Interviewer: A phenylalanine on a helix, with leucines and an isoleucine nearby, marks this site on 50S ribosomal protein L9 from Buchnera aphidicola.

The target sequence is: MNVILLVSFKRLGLLGDIVKVKPGYARNFLFPKNIALPAFQENINYFENKKRILEEKISKALILAKLRAKEVKKFKNIVLFSKSGSNGKLFGSINSRDISRKFLELGINIKKSEIKLKNKVLKTVGEHFFIFKPHKEVSVQIKILIKSKENT

The starting 68-residue minibinder is: EDYFSYIDPNASIEELKERVEYLKKELERLAKQNPGGNSKIYQKIIEILFVIRKLQKMIKEKEEEEKQ

This is the structural model for those sequences.
Amino acid sequence: MNVILLVSFKRLGLLGDIVKVKPGYARNFLFPKNIALPAFQENINYFENKKRILEEKISKALILAKLRAKEVKKFKNIVLFSKSGSNGKLFGSINSRDISRKFLELGINIKKSEIKLKNKVLKTVGEHFFIFKPHKEVSVQIKILIKSKENT
Amino acid sequence: EDYFSYIDPNASIEELKERVEYLKKELERLAKQNPGGNSKIYQKIIEILFVIRKLQKMIKEKEEEEKQ
């Protein structure tokens, strides 16, 4: 009969393992000692399948996020142009959408929601940093340079 | 009680280990009630076992990442 282990038991397996044992051994030793319970296979399969699907989704999303972060980090000379005054202040601002659009021009699709800016917008020329966060566990710091755009 | 909520990818290794120890104690407490098949207690036990195994796997993975 199939049983599920409540504790790690060297001869049978680890906590949570489903093992096949002789019915007498289960009834006379495993169940009375609270070492195992009967494994009702239909219920175990149902829960195990739901957890497997959830685990695969989580793992797949993490792997993809790590790959995307590595790809984005390869870009070292990211330049955005914006109109500015003589004091280095932009007439407008550069936000997450502007950064997302620039990366799309470079062939990298990143969402504005994945871009974290300290003050939500950039208002000056010069070197700035943003955090690319494609996943809760994945963050990389990316440098960008804002240059003054001249009127023509 | 939603034992699946104990699966937090952002938790520290120490937090994950504490959750494993808590869930092991809860497992022992529920097992003493002699659960029948298909009972709510039996379902809770099965859920806790799966969560413990997932947390242990996460701890192992995070520990290996820190060694790099």

How should we read the trials?

Designer: The structures are computed, so every binding effect is a prediction, not a measurement. Each trial mutates the reference, meaning the best design so far.

Interviewer: Can a variant with isoleucine 46 to glutamate and leucine 49 to serine, both in the binder's second helix, out-bind the start?

Designer: No, it is predicted to fall far short. Originally, binder Ile46 rests against target Ile4 and Phe47, while Leu49 covers target Ile4, Leu6, Leu15 and Gly16. The variant has no reliable placement, probably because polar side chains suit this greasy patch poorly.

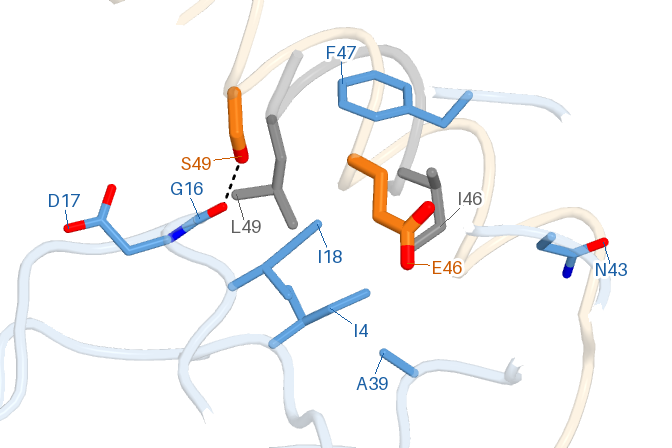
Isoleucine 46 to glutamate and leucine 49 to serine near target Ile4, Gly16 and Phe47, with old side chains gray, new ones orange and target residues blue. Throughout, dashed lines are the polar contacts of just the one model drawn; some don't hold up in repeat predictions, and the text doesn't count them.

Interviewer: True or false: isoleucine 7 to valine with glutamine 43 to proline weakens binding.

Designer: False; predicted binding tightens, making this the reference. Neither position had a steady contact before. Now the binder's loop residue Val7 meets target Leu54, and Pro43, in the second helix, meets target Phe47. Either nonpolar contact could explain the gain.

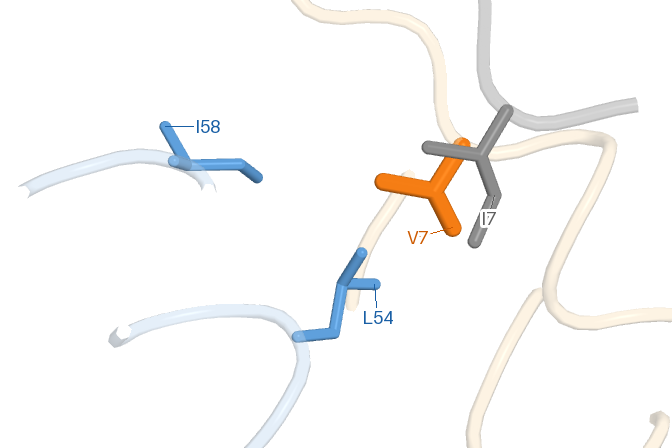
Isoleucine 7 to valine near target Leu54 and Ile58.

Interviewer: Is the binder improved by proline 35 to tryptophan and glutamate 47 to tryptophan?

Designer: It appears not; modelled binding worsens greatly. Loop position 35 leaves target Leu37 for Phe31 and Pro32, and position 47 loses its salt bridge to target Lys50. Both large rings find contacts, but apparently these don't repay the losses.

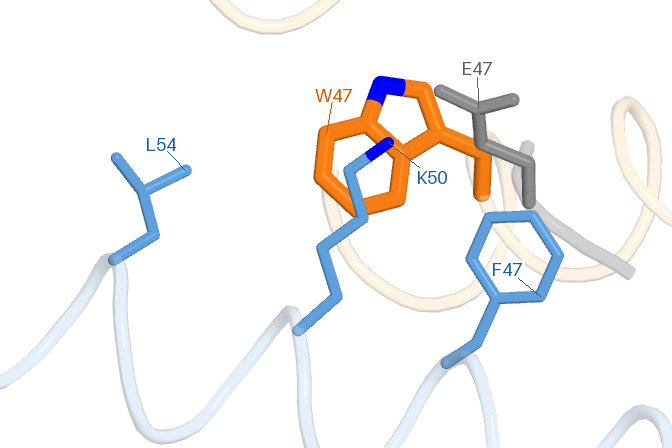
Glutamate 47 to tryptophan near target Phe47, Lys50 and Leu54.

Interviewer: Can glutamate 47 to aspartate with phenylalanine 50 to threonine beat the reference?

Designer: No, the prediction is a tie, so the reference stays. Aspartate keeps the salt bridge to target Lys50. Binder position 50 trades target Ile44, Phe47 and Glu48 for Lys50 and Lys51, perhaps an even exchange.

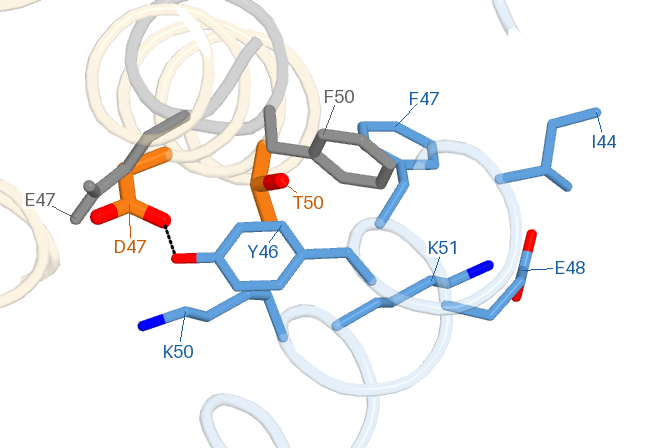
Glutamate 47 to aspartate and phenylalanine 50 to threonine near target Phe47, Lys50 and Lys51.

Interviewer: True or false: phenylalanine 50 to valine with lysine 54 to arginine loosens binding.

Designer: False; computed binding is tighter, and both mutations carry forward. Valine nestles among target Phe47, Lys50, Lys51 and Leu54. Arginine keeps lysine's salt bridge to target Glu55 and also lies against Leu54 and Ile58. Together they seem to fit the target helix better.

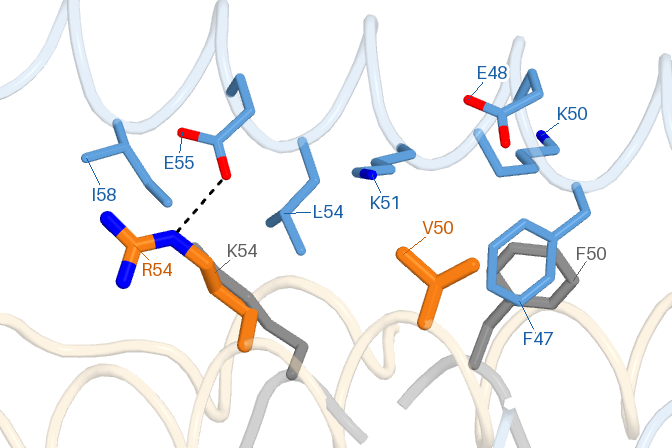
Phenylalanine 50 to valine and lysine 54 to arginine near target Phe47, Leu54 and Glu55.

Interviewer: Do isoleucine 46 to leucine and lysine 62 to tyrosine improve the binder?

Designer: It appears so in the prediction, and this becomes the reference. Leucine retains target Tyr46 and Phe47 and adds Ile4 and Asn43. Farther along the binder helix, tyrosine leans on target Lys136, which lysine only grazed. Either may contribute.

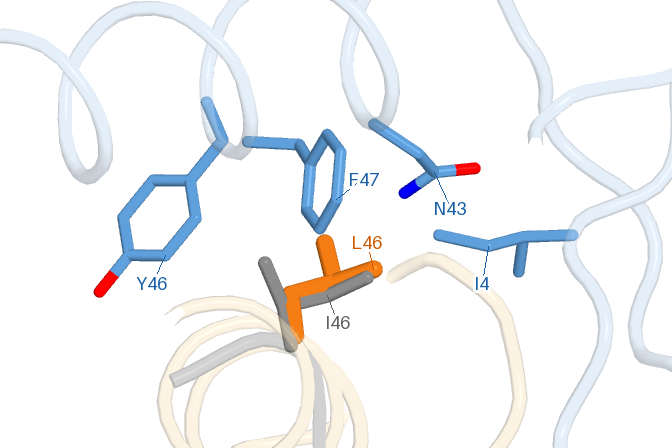
Isoleucine 46 to leucine near target Ile4, Asn43, Tyr46 and Phe47.

Interviewer: Can leucine 46 to histidine with arginine 54 to alanine out-bind that reference?

Designer: No, it is predicted to fall far short, with no dependable bound arrangement. Histidine brings polarity to a largely nonpolar pocket, and alanine cannot pair with target Glu55, so both are plausible causes.

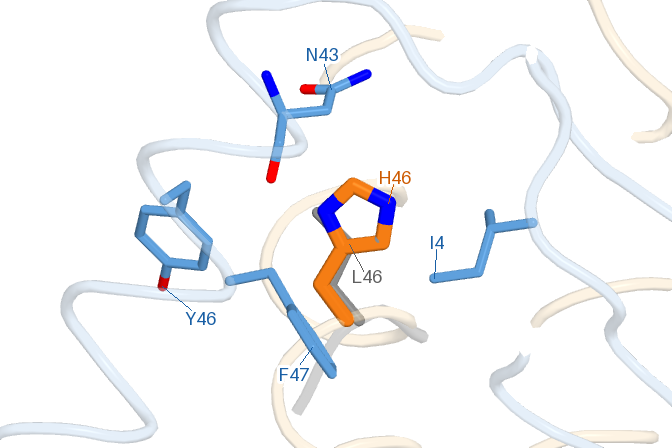
Leucine 46 to histidine near target Ile4, Tyr46 and Phe47.

Interviewer: True or false: phenylalanine 4 to tyrosine with arginine 54 to tyrosine weakens binding.

Designer: True, predicted binding is weaker. Binder loop position 4 loses its packing and backbone hydrogen bond with target Lys57, though it gains a hydrogen bond to the backbone of target Lys50. Binder Tyr54 still touches target Leu54 and Ile58 but lacks the charge for a salt bridge.

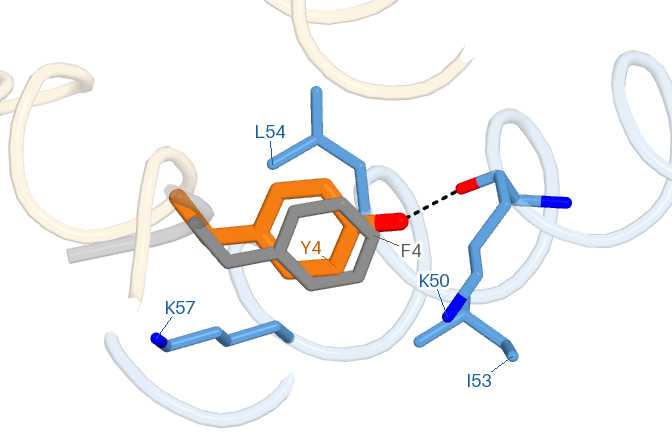
Phenylalanine 4 to tyrosine near target Lys50, Ile53, Leu54 and Lys57.

Interviewer: Is the binder improved by valine 50 to phenylalanine and arginine 53 to tyrosine?

Designer: It appears not; computed binding is much worse. Binder Arg53 lies against target Leu15, hydrogen-bonds to its backbone and pairs with Asp17, whereas tyrosine holds no lasting contact. The bulkier residue at 50 also loses touch with target Lys50.

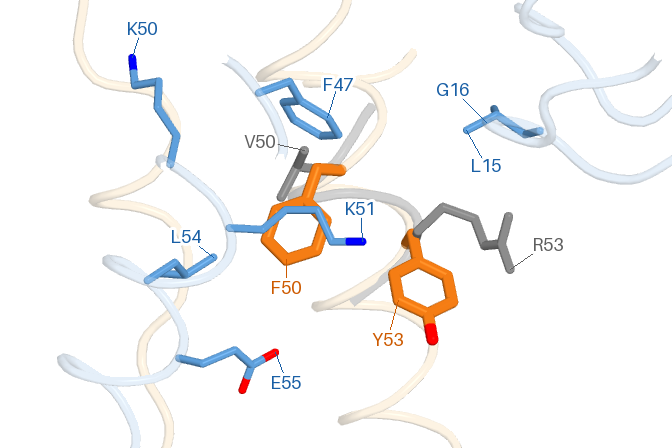
Valine 50 to phenylalanine and arginine 53 to tyrosine near target Leu15, Phe47 and Leu54.

Interviewer: Can leucine 49 to lysine with glutamate 65 to arginine beat the reference?

Designer: No, it is predicted to fall far behind, and no convincing complex emerges. Lysine would bury a charge against target Ile4, Leu6 and Leu15. Arginine replaces the salt-bridge partner of target Lys136 with a like charge, which may compound the problem.

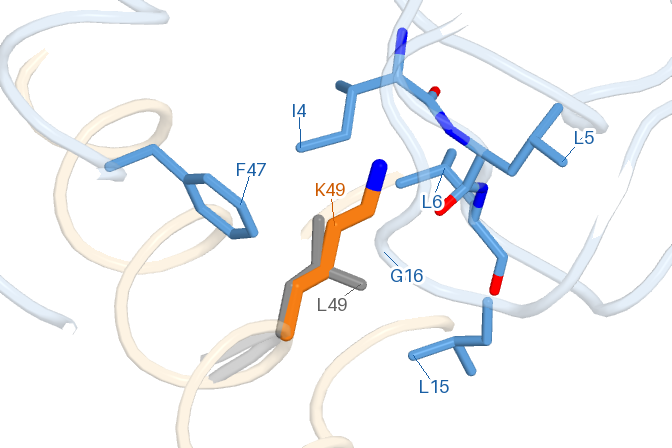
Leucine 49 to lysine, overlaid on the reference's pose, near target Ile4, Leu6 and Leu15.

Interviewer: True or false: arginine 54 to asparagine with tyrosine 62 to lysine loosens binding.

Designer: True, modelled binding is far weaker. The short, neutral asparagine keeps target Leu54 but loses Glu55 and Ile58. Lysine makes no steady contact with target Lys136, possibly because their charges repel.

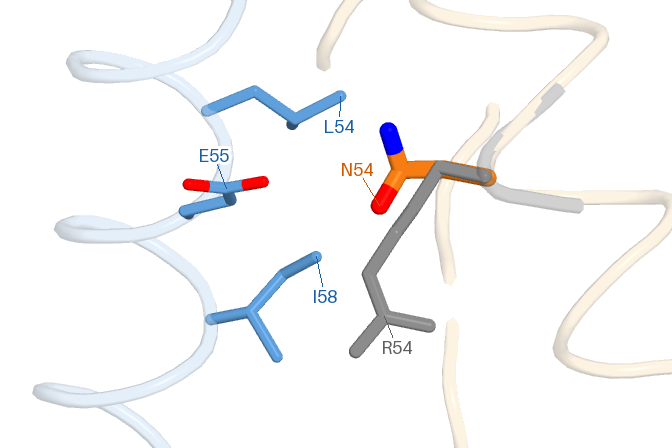
Arginine 54 to asparagine near target Leu54, Glu55 and Ile58.

Interviewer: Do valine 51 to histidine and arginine 54 to glutamine improve things?

Designer: It appears not; predicted binding drops sharply. Glutamine reaches target Leu54 and Ile58 but loses the Glu55 salt bridge, again suggesting that charge matters. Histidine settles onto target Leu54, which valine only skimmed, while binder Phe4 and Val7 lose their hold on it.

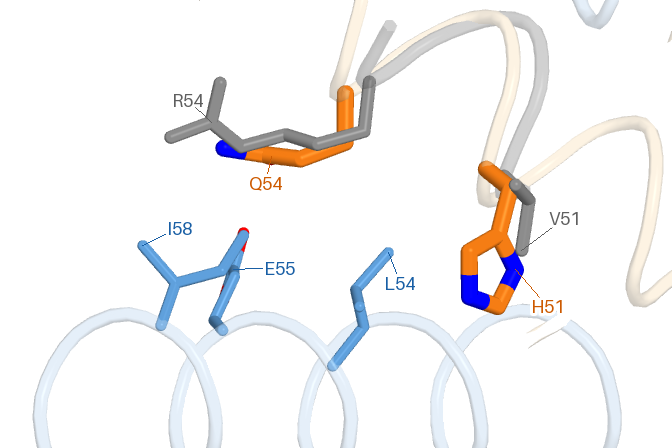
Valine 51 to histidine and arginine 54 to glutamine near target Leu54, Glu55 and Ile58.

Interviewer: Can leucine 46 to alanine with valine 51 to alanine out-bind the reference?

Designer: No, it falls short in the prediction. Binder Ala46 keeps only target Tyr46, probably leaving the pocket underfilled. Position 51 merely brushes target Leu54 either way.

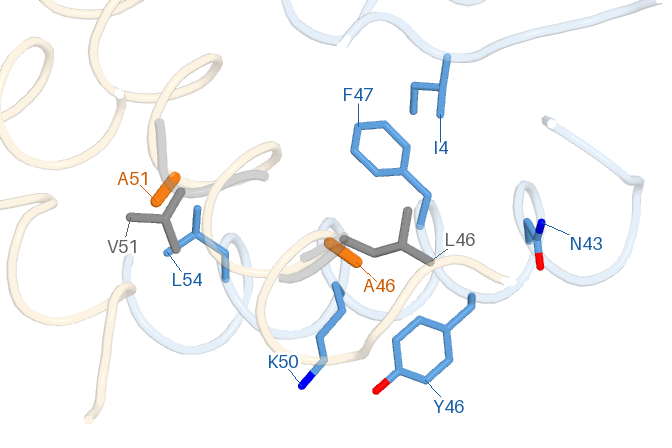
Leucine 46 to alanine and valine 51 to alanine near target Tyr46, Phe47 and Leu54.

Interviewer: True or false: phenylalanine 4 to isoleucine with alanine 31 to glycine weakens binding.

Designer: True, and the predicted loss is large. The ring spans target Lys50, Ile53, Leu54 and Lys57, while isoleucine reaches only Lys57. Binder position 31 hardly meets the target, though glycine might loosen the first helix.

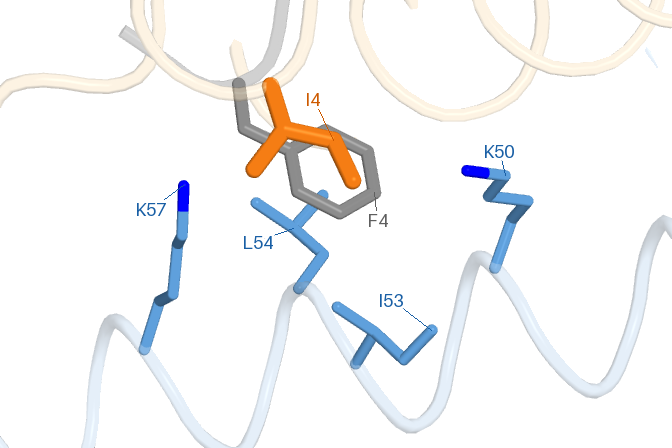
Phenylalanine 4 to isoleucine near target Ile53, Leu54 and Lys57.

Interviewer: Is the binder improved by lysine 24 to serine and arginine 53 to histidine?

Designer: It appears not; computed binding worsens. Serine, in the first helix, gives up lysine's contact with target Leu15. Histidine scarcely reaches that leucine, losing both the hydrogen bond to its backbone and the salt bridge to target Asp17.

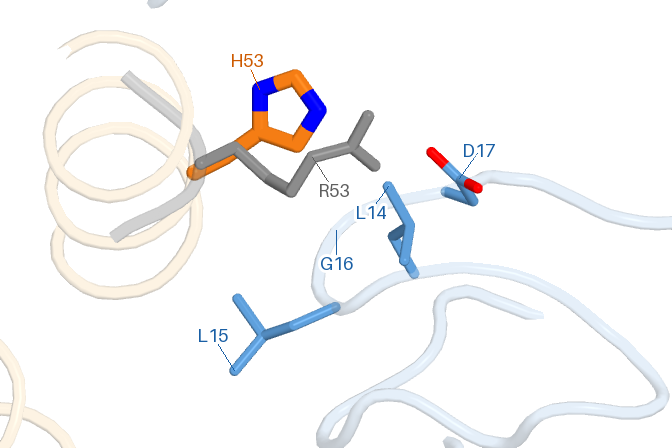
Arginine 53 to histidine near target Leu15 and Asp17.

Interviewer: Can glycine 37 to tyrosine with arginine 53 to leucine beat the reference?

Designer: No, it is predicted to tie and isn't kept. Leucine forfeits arginine's polar bonds but sits against target Leu15 and Gly16. Tyrosine brings a previously unengaged loop position onto target Pro38 and Phe40. This packing may offset the loss.

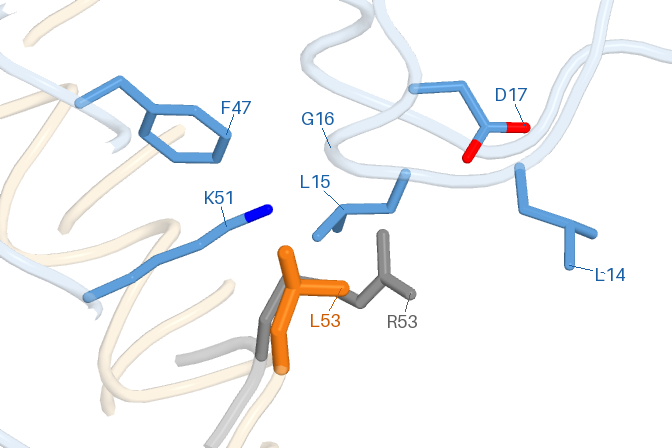
Arginine 53 to leucine near target Leu15, Gly16 and Asp17.

Interviewer: True or false: leucine 49 to serine with tyrosine 62 to aspartate loosens binding.

Designer: True, expected binding is far weaker. Serine only grazes the patch that leucine filled, a likely cause. Aspartate forms a salt bridge to target Lys136, but binder Glu65 loses its own.

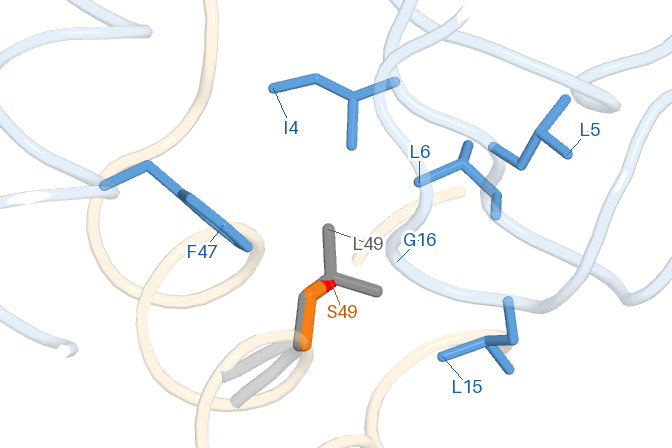
Leucine 49 to serine near target Ile4, Leu6 and Leu15.

Interviewer: Do phenylalanine 4 to histidine and leucine 46 to isoleucine improve the binder?

Designer: It appears not; modelled binding worsens. Histidine keeps target Leu54 and Lys57 but loses Lys50 and Ile53. Isoleucine, branching closer to the backbone than leucine, no longer reaches target Ile4.

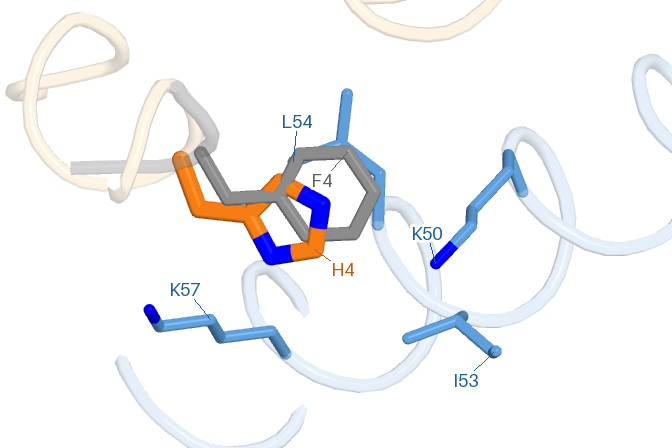
Phenylalanine 4 to histidine near target Lys50, Ile53, Leu54 and Lys57.

Interviewer: Which design is best overall?

Designer: The one carrying Val7, Pro43, Leu46, Val50, Arg54 and Tyr62. It is predicted to bind far better than the start, with a confidently modelled interface.

Its sequence is: EDYFSYVDPNASIEELKERVEYLKKELERLAKQNPGGNSKIYPKILEILVVIRRLQKMIKEYEEEEKQ

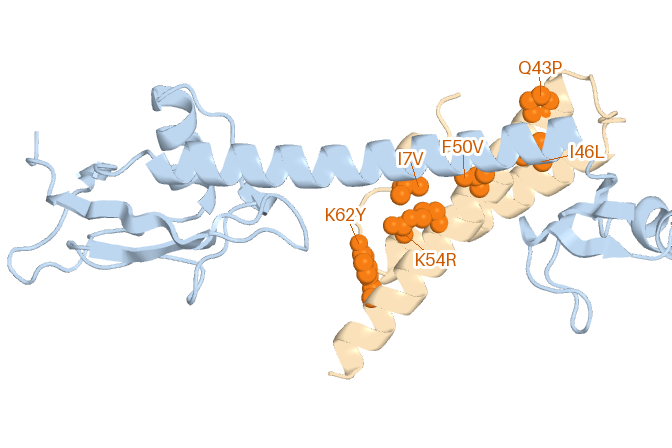
The final complex, with the target pale blue, the binder pale orange and side chains that differ from the start as orange spheres.

Interviewer: What does this target want from a binder?

Designer: The mutations come in pairs, so individual roles are inferred. The predictions favor a helix with a nonpolar center: leucines at binder positions 46 and 49 covering target Ile4, Leu6, Leu15 and Phe47, and a compact valine at 50. Along the target helix, they favor binder Phe4 and Val7 for packing, and Arg54, which combines packing with a salt bridge to target Glu55.

At the edges, they favor an acidic residue at binder 47 facing target Lys50, and binder Tyr62 and Glu65 beside target Lys136. Binder Arg53 suits target Leu15 and Asp17, though leucine there ties when accompanied by binder Tyr37. The predictions disfavor small or polar residues at binder 46 and 49, neutral ones at 54, rings at 53, paired tryptophans at 35 and 47, and tyrosine, isoleucine or histidine in place of Phe4.